Side-chain replacements in an antibody Fv modelled against a MoaD/ThiS family protein

A loop arginine, preceded by two lysines, stands out in the site this antibody Fv faces on its target, a MoaD/ThiS family protein from unclassified Methanosarcinaceae. All structures and outcomes here are model predictions, and none has been checked by experiment.

Target: MKITILAYGRLREYFPEKTETAFSENTDLKEILRQFSLENDDGGSLLFDCSGHLRRNIIVQVNKKRIVCDSAASFFPKDGDEIILYPPVSGG

Starting Fv: VH: QVQLVQSGAEVKKPGSSVKVSCRASGGTFSESTISWVRQAPGQGLEWMGGIILIIGLTHYAQKFQGRVTITADASTSTAYMELSSLRSEDTAVYYCAREEYKYDSDSDPDLDLIVYWGQGTLVTVSS VL: AIRMTQSPSSVSASVGDRVTITCRASQSIDSLLAWYQQKPGKAPKLLIYSASRLQSGVPSRFSGSGSGTDFTLTISSLQPEDFATYYCQQFLEIEYTFGPGTKVDIK

Predicted starting complex, target first:
């Protein structure tokens, strides 16, 4: 399946705005993001912590829906899906 | 402290358009989400559309698709909502709302949602 | 779009009463539900987000619960300033939807 990953905000310092990549069918969203994070070690640390957990402070959208961090491993994108990643506003 | 100040009340004729402004102060405008919500007299809240500024994505409720346009100007920290082909049932108070997601710390980065509201803009559509 | 319903449409209660308001989504929204309070002539105010998380500065007598399709807002001891209309709102989809509102009158 062919997946497009769109990175915004601070993520653009480490990743291209648009990445098109192929995955085998039945690859879950968490694994897709893990493989994406390996393209840049510094950028990857914005997506995953040192224990390998997906960070809750990155907003993930697929098909106009937010994907809750804990649901990423049970979400299976389809061929042609776009994954949108952006960081939240850091506040005081 | 984020504050949202909306443009003043308007009286419009059927078939015309209205453009309501929402000026934000404080926070980081380009990293927020702005929604437009209306409320007809004596009725509930109705989401019209919004703009996710960090990604430049604008989305509209299906009911308003084709009649509403939401834009933003980062240089003035101002969002706009334009509603065309006005009808009497479009008489309502129009609110802008700004969403910000914040986190507490790197060790427990649960997202906190904060929503700021403008004061509302009354738009009256009458012949 | 995800349809939201609320029950009851209105309630009259006395100061000190426990008030419970329910909200139902037409499909699962996980925990991505907010509760708003609106007083007459005022903009809405966020009380609770993510179903159960209290916004800063909101009194602890307000609480939220639920996940999936069924959600509850509870006011443990109603105060005179709690006269308002309460709305639920889903934010799973980027096309947000509100419930129709529940009006709370204080006797």
């Amino acid at each position: 399946m062919k997946i497009t990953i769109l990175a915004y905000g601070r993520l653009r310092e480490y990743f291209p705005e648009k990445t098109e990549t192929a995955f085998s069918e039945n690859t879950d969203l968490k694994e897709i993001l893990r493989q994406f994070s390996l393209e840049n070690d510094d950028g990857g640390s914005l997506l995953f912590d040192c224990s390998g957990h997906l960070r809750r402070n990155i907003i993930v959208q697929v098909n106009k829906k937010r994907i809750v961090c804990d649901s990423a491993a049970s979400f299976f994108p389809k061929d042609g899906d776009e994954i949108i990643l952006y960081p939240p506003v850091s506040g005081g | 402290q984020v504050q949202l100040v909306q443009s003043g009340a308007e009286v419009k004729k059927p078939g015309s358009s209205v453009k309501v402004s929402c000026r934000a102060s404080g926070g980081t405008f380009s990293e927020s989400t702005i929604s437009w919500v209306r409320q007809a007299p004596g009725q509930g809240l109705e989401w019209m559309g919004g703009i996710i500024l960090i990604i430049g994505l604008t989305h509209y409720a299906q009911k308003f698709q084709g009649r509403v346009t939401i834009t933003a100007d980062a240089s003035t920290s101002t969002a706009y909502m334009e509603l065309s082909s006005l009808r009497s049932e479009d008489t309502a108070v129009y609110y802008c709302a700004r969403e910000e997601y914040k986190y507490d710390s790197d060790s427990d980065p649960d997202l906190d949602l904060i929503v700021y509201w403008g004061q509302g803009t009354l738009v009256t559509v009458s012949s | 779009a995800i349809r939201m319903t609320q029950s009851p449409s209105s309630v009259s209660a006395s100061v000190g009463d426990r008030v419970t308001i329910t909200c139902r989504a037409s499909q699962s929204i996980d925990s991505l539900l907010a509760w708003y309070q609106q007083k007459p002539g005022k903009a809405p105010k966020l009380l609770i987000y993510s179903a159960s998380r209290l916004q800063s500065g909101v009194p602890s007598r307000f609480s939220g619960s639920g996940s999936g399709t069924d959600f509850t807002l509870t006011i443990s001891s109603l105060q005179p300033e709690d006269f308002a209309t309460y709305y639920c709102q889903q934010f799973l989809e980027i096309e947000y939807t509100f419930g129709p509102g529940t009006k709370v009158d204080i006797k």

Numbering is sequential along each chain. Antibody residues are marked HC (heavy chain) or LC (light chain), and unmarked residues belong to the target. Initially that arginine, Arg66, forms a salt bridge with HC Glu99 and hydrogen bonds with HC Tyr101 and LC Tyr96. CDR-H2 covers Tyr8, Ile84 and Tyr86, while CDR-H3 reaches Arg56, Ile59 and Pro88. Each variant is compared with the parent, the best design up to that point.

HC E100D/LC E93D strengthens predicted binding. In CDR-H3, HC Asp100 rests against Val89, where the glutamate had no steady contact. In CDR-L3, LC Asp93 turns a packing contact with Lys65 into a salt bridge. The shorter acids may fit better, although their contributions cannot be separated. This variant becomes the parent.

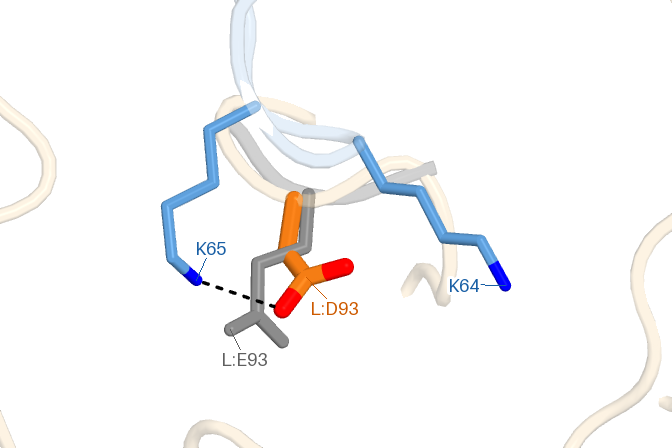
LC E93D beside Lys64 and Lys65, with the old side chain gray, the new one orange and target residues blue. Throughout, dashed lines are the polar contacts of just the one model drawn; the text goes by what most predictions agree on, which may be fewer bonds.

With HC Y101G/LC Y96S, predicted binding is much weaker. In the parent, HC Tyr101 lies against Ile59 and pairs its backbone with Val89, while LC Tyr96 packs against and hydrogen-bonds to Arg66. The variant has no reliable pose, plausibly because removing both rings empties the centre of the interface.

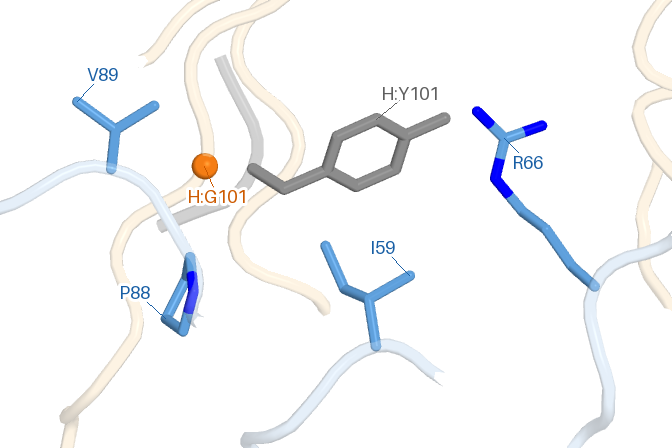
HC Y101G, overlaid on the parent's pose, with Ile59, Arg66, Pro88 and Val89.

LC L32T is predicted to bind far more weakly. The CDR-L1 leucine touches Arg66 and Val68, and with threonine the complex cannot be placed with confidence. A shorter, more polar side chain probably fails to supply that nonpolar contact.

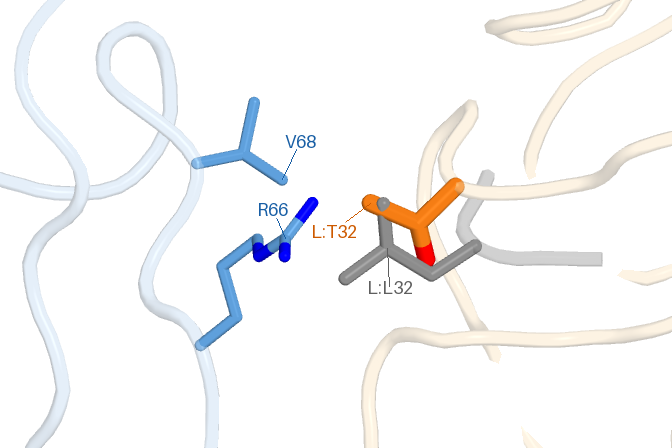
LC L32T with Arg66 and Val68.

The modelled interface improves with HC Y101W. Tryptophan keeps the Ile59 contact and the backbone hydrogen bond to Val89, and HC Glu99 regains its salt bridge with Arg66. The broader ring may fill this space better and help position the arginine. The replacement is carried forward.

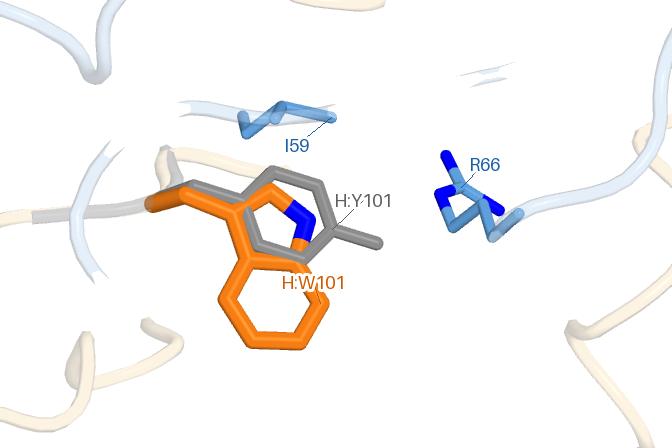
HC Y101W with Ile59 and Arg66.

For HC I54L/D110S, the modelled interface deteriorates sharply. HC Ile54 in CDR-H2 sits against Gly9, Tyr86 and Pro87, whereas leucine only grazes the stretch from Tyr86 to Val89. HC Ser110 in CDR-H3 trades the Arg56 salt bridge for a hydrogen bond to that residue's backbone and contact with Asn57. Looser packing, lost charge pairing or both could be responsible.

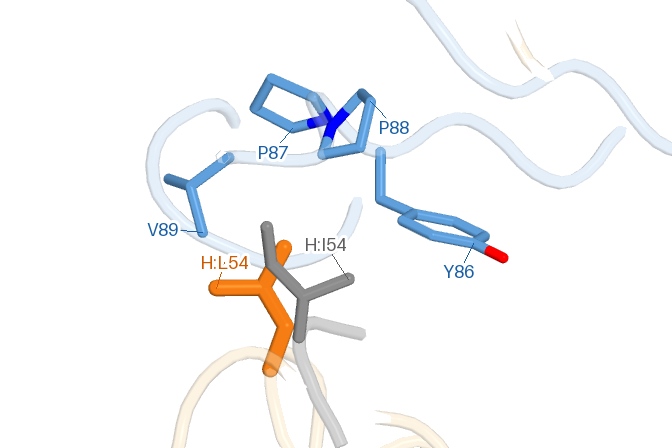
HC I54L, with the parent overlaid on the new pose, beside Tyr86, Pro87, Pro88 and Val89.

HC D110F/LC D30Y also makes predicted binding much weaker. HC Phe110 leans on Arg56 but cannot pair with its charge. In CDR-L1, LC Tyr30 finds no lasting contact, whereas the aspartate touched Val68. Neither loss is isolated here.

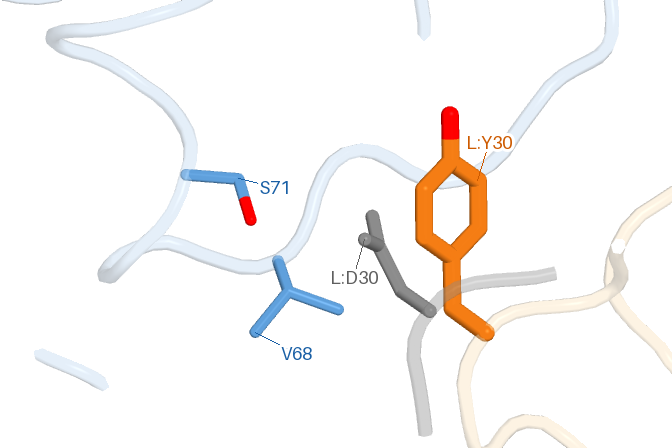
LC D30Y with Val68 and Ser71.

LC D30Y/L92T is predicted to bind much more weakly. The parent's LC Asp30 touches Val68, and its LC Leu92 in CDR-L3 packs against Lys65 and pairs its backbone with Arg66. No dependable pose emerges, so the contacts cannot show what goes amiss.

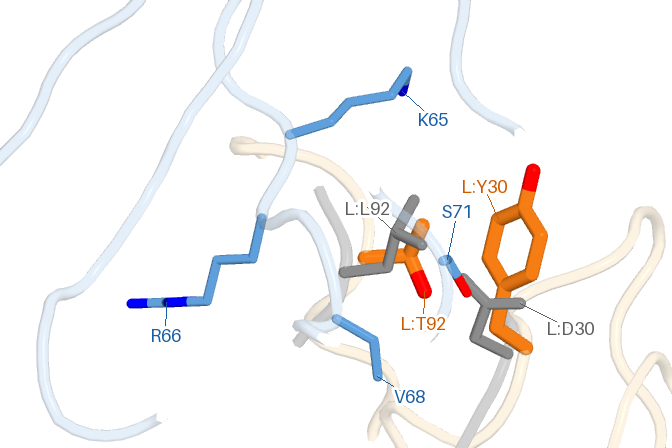
LC L92T and LC D30Y, overlaid on the parent's pose, with Lys65, Arg66, Val68 and Ser71.

Under HC K102D/LC F91L, predicted binding weakens greatly. HC Lys102 normally rests on Val89, and the backbone of LC Phe91 hydrogen-bonds to Arg66. The variant's pose is uncertain. Charge reversal in CDR-H3 or a smaller side chain supporting CDR-L3 might disturb these loops.

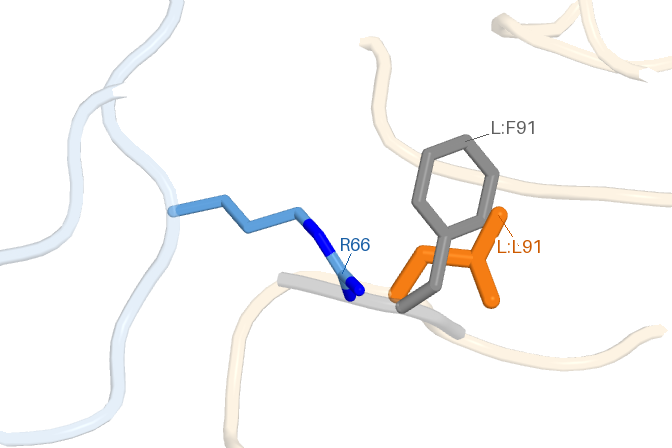
LC F91L, overlaid on the parent's pose, with Arg66.

HC K102D/LC L32I likewise gives far weaker predicted binding. The replaced residues contact Val89 (HC Lys102) and Arg66 and Val68 (LC Leu32), and again no pose is trustworthy. Isoleucine branches next to the backbone, as threonine does, which may suit LC position 32 poorly, but the recurring HC K102D is an equally plausible cause.

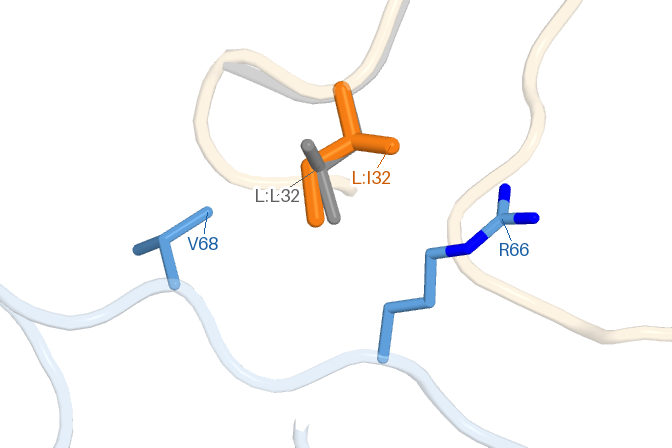
LC L32I with Arg66 and Val68.

LC D30Y alone leaves predicted binding about the same. Tyrosine takes over the Val68 contact, HC His59 gains contact with Lys64, and LC Leu32 loses Arg66. The ring by itself therefore does not explain the earlier losses. The parent is retained.

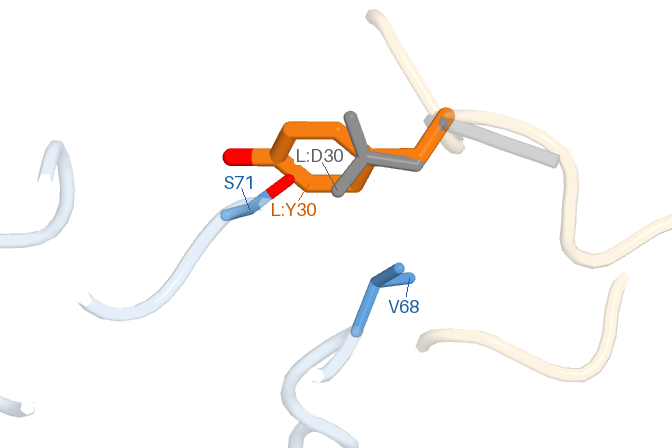
LC D30Y with Val68 and Ser71.

With LC L92T/I94F, predicted binding is stronger. These CDR-L3 positions keep their backbone hydrogen bonds to Arg66 and Lys64, respectively, but lose their packing against Lys65 and Lys64. HC Trp101 now contacts Arg66 and HC His59 contacts Lys64, while the HC Glu99 and LC Asp93 salt bridges and the LC Phe91 hydrogen bond disappear. This mixed exchange does not readily explain the gain. Both replacements enter the parent.

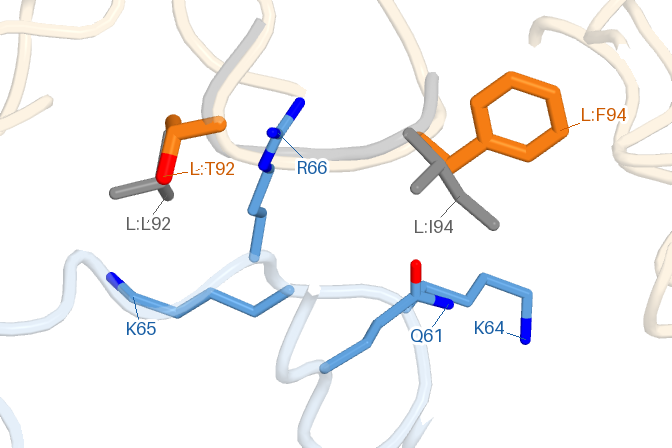
LC L92T and LC I94F with Gln61, Lys64, Lys65 and Arg66.

The modelled interface deteriorates severely with HC L111A/LC D30E. HC Leu111 in CDR-H3 spans Asn57, Ile59 and Pro88, and LC Asp30 touches Val68. The variant settles into no convincing pose. Alanine is probably too small to cover the leucine's patch, though the glutamate may also contribute.

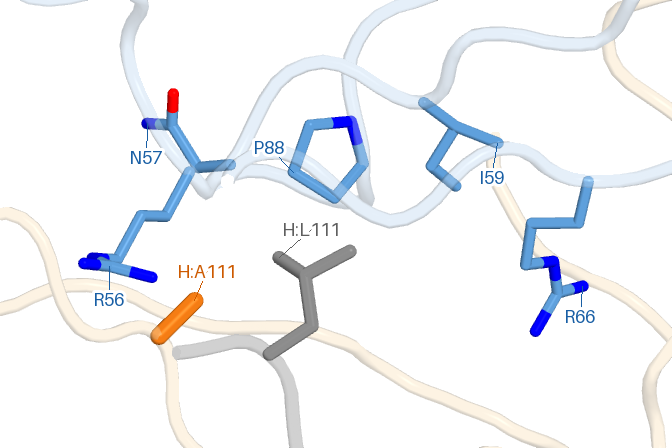
HC L111A with Arg56, Asn57, Ile59, Arg66 and Pro88.

HC L57K/D110F/LC D93E has little effect on predicted binding. In CDR-H2, HC Leu57 only brushes Gln61 and Lys64, whereas lysine forms a salt bridge with Glu82. HC Phe110 gives up the Arg56 salt bridge, LC Glu93 moves closer against Lys65, and HC Glu99 pairs with Arg66 again. Gains and losses may cancel, and the Arg56 bridge appears dispensable in this setting. The parent stands.

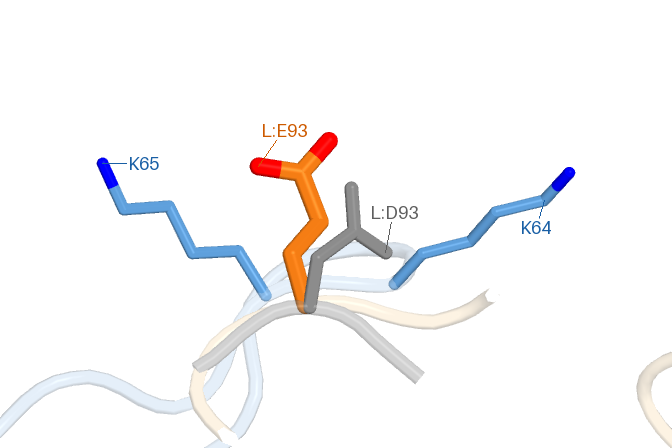
LC D93E with Lys64 and Lys65.

For HC L57K alone, predicted binding is essentially unchanged. The lysine pairs with Glu82 and lies along Ile84, while HC Glu99 bridges to Arg66 and LC Glu95 to Lys64. Exposed charge pairs often return little more than the cost of displacing water, which may apply here. The variant is not adopted.

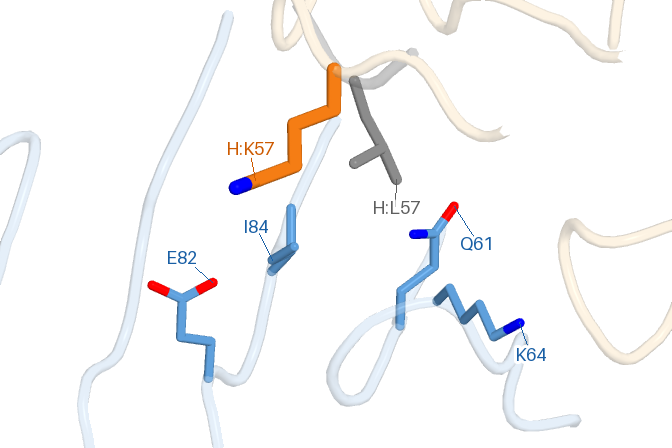
HC L57K with Gln61, Lys64, Glu82 and Ile84.

LC D30Y/D93E is predicted to bind about as tightly as the parent. LC Tyr30 extends beyond Val68 to Lys65, Ile67 and Ser71, and LC Glu93 packs against Lys64 and Lys65, which the aspartate scarcely reached. HC His59, however, loses Lys64. The wider contact brings no net benefit, and the parent is kept.

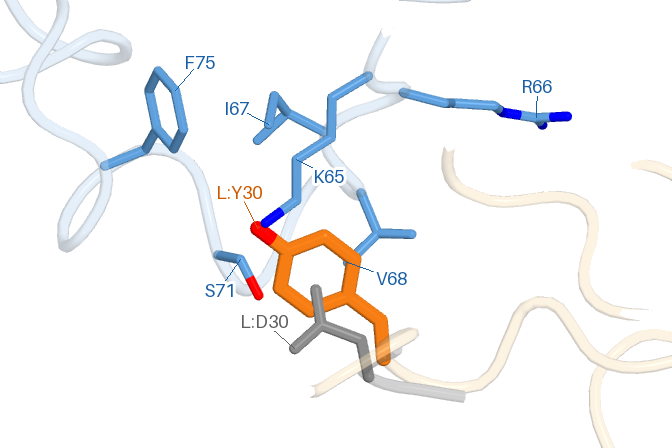
LC D30Y with Lys65, Arg66, Ile67, Val68, Ser71 and Phe75.

HC D100L/K102G/LC T92Y makes predicted binding far weaker. HC Leu100 hardly reaches Val89, on which the aspartate rested, and HC Gly102, like the lysine, makes only glancing contact. LC Tyr92 keeps the backbone bond to Arg66 and adds packing against Lys65. Elsewhere, HC Trp101 leaves Ile59 and HC Glu31 loses its hydrogen bonds to Ser90. This suggests that the heavy chain is unseated, though no single replacement can be blamed.

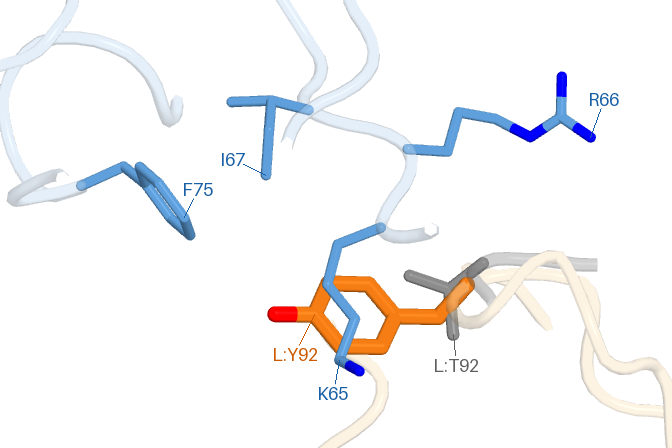
LC T92Y with Lys65, Arg66, Ile67 and Phe75.

HC L57K/L113I/LC D30Y is predicted to bind more tightly. HC Lys57 again engages Glu82 and Ile84, and LC Tyr30 adds Ser71 to the Val68 contact. Neither leucine nor isoleucine at HC position 113 in CDR-H3 touches the target steadily. New contacts include HC Tyr103 with Arg56 and LC Gln27 with Lys65. Since HC L57K and LC D30Y were each neutral alone, the gain may come from their combination or from an indirect effect of HC Ile113. This becomes the parent.

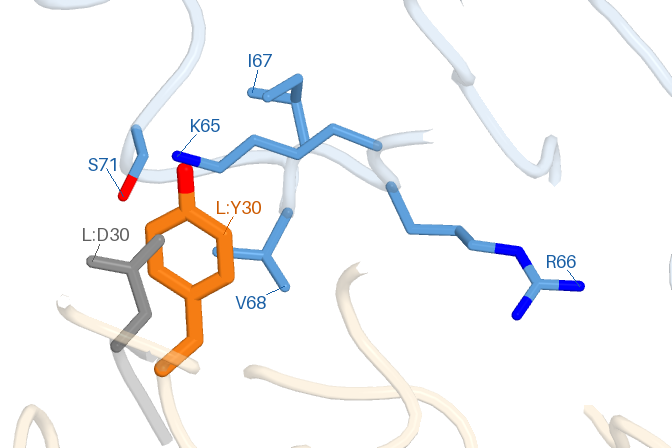
LC D30Y with Lys65, Arg66, Ile67, Val68 and Ser71.

With HC L111F, the modelled interface neither improves nor deteriorates appreciably. Phenylalanine keeps the leucine's contacts with Ile59 and Pro88 and also reaches Asn57 and Ile58. The patch seems to accept extra bulk without rewarding it, so the leucine stays.

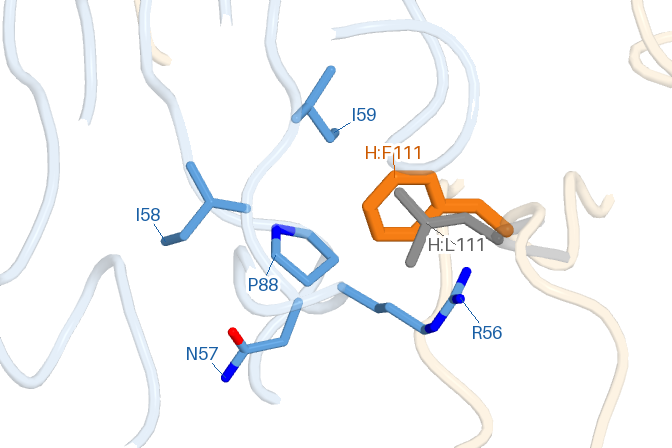
HC L111F with Arg56, Asn57, Ile58, Ile59 and Pro88.

The best design overall carries HC L57K/E100D/Y101W/L113I and LC D30Y/L92T/E93D/I94F. Its interface is modelled with confidence, and its predicted binding is much stronger than that of the starting Fv.

Final Fv: VH: QVQLVQSGAEVKKPGSSVKVSCRASGGTFSESTISWVRQAPGQGLEWMGGIILIIGKTHYAQKFQGRVTITADASTSTAYMELSSLRSEDTAVYYCAREDWKYDSDSDPDLDIIVYWGQGTLVTVSS VL: AIRMTQSPSSVSASVGDRVTITCRASQSIYSLLAWYQQKPGKAPKLLIYSASRLQSGVPSRFSGSGSGTDFTLTISSLQPEDFATYYCQQFTDFEYTFGPGTKVDIK

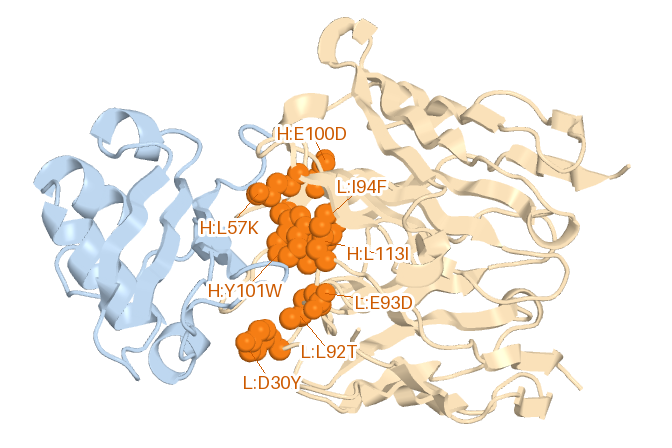
The final complex, with the target pale blue, the Fv pale orange and side chains that differ from the start as orange spheres.

The predictions favor a binder that surrounds Arg66 with an acid at HC 99 and aromatic rings at HC 101 and LC 96, while CDR-L3 pairs its backbone with Lys64 and Arg66. Tryptophan at HC 101 is the only replacement that helps on its own. The nonpolar surfaces are served by leucine at LC 32 against Val68, leucine or phenylalanine at HC 111 against Ile59 and Pro88, and the CDR-H2 isoleucines over Tyr86. Around the rim, the favored design places acids at LC 93 and 95 near Lys64, lysine at HC 57 opposite Glu82, aspartate at HC 100 against Val89 and tyrosine at LC 30 over Val68, although added rim contacts alone often change little.

The predictions disfavor threonine at LC 32. On the less direct evidence of combined edits, they also argue against small side chains at HC 101, HC 111 and LC 96, and against replacing HC Ile54, HC Lys102 or LC Phe91. Combinations need to be judged in context, since LC D30Y and L92T fare badly together in one parent yet both belong to the best design.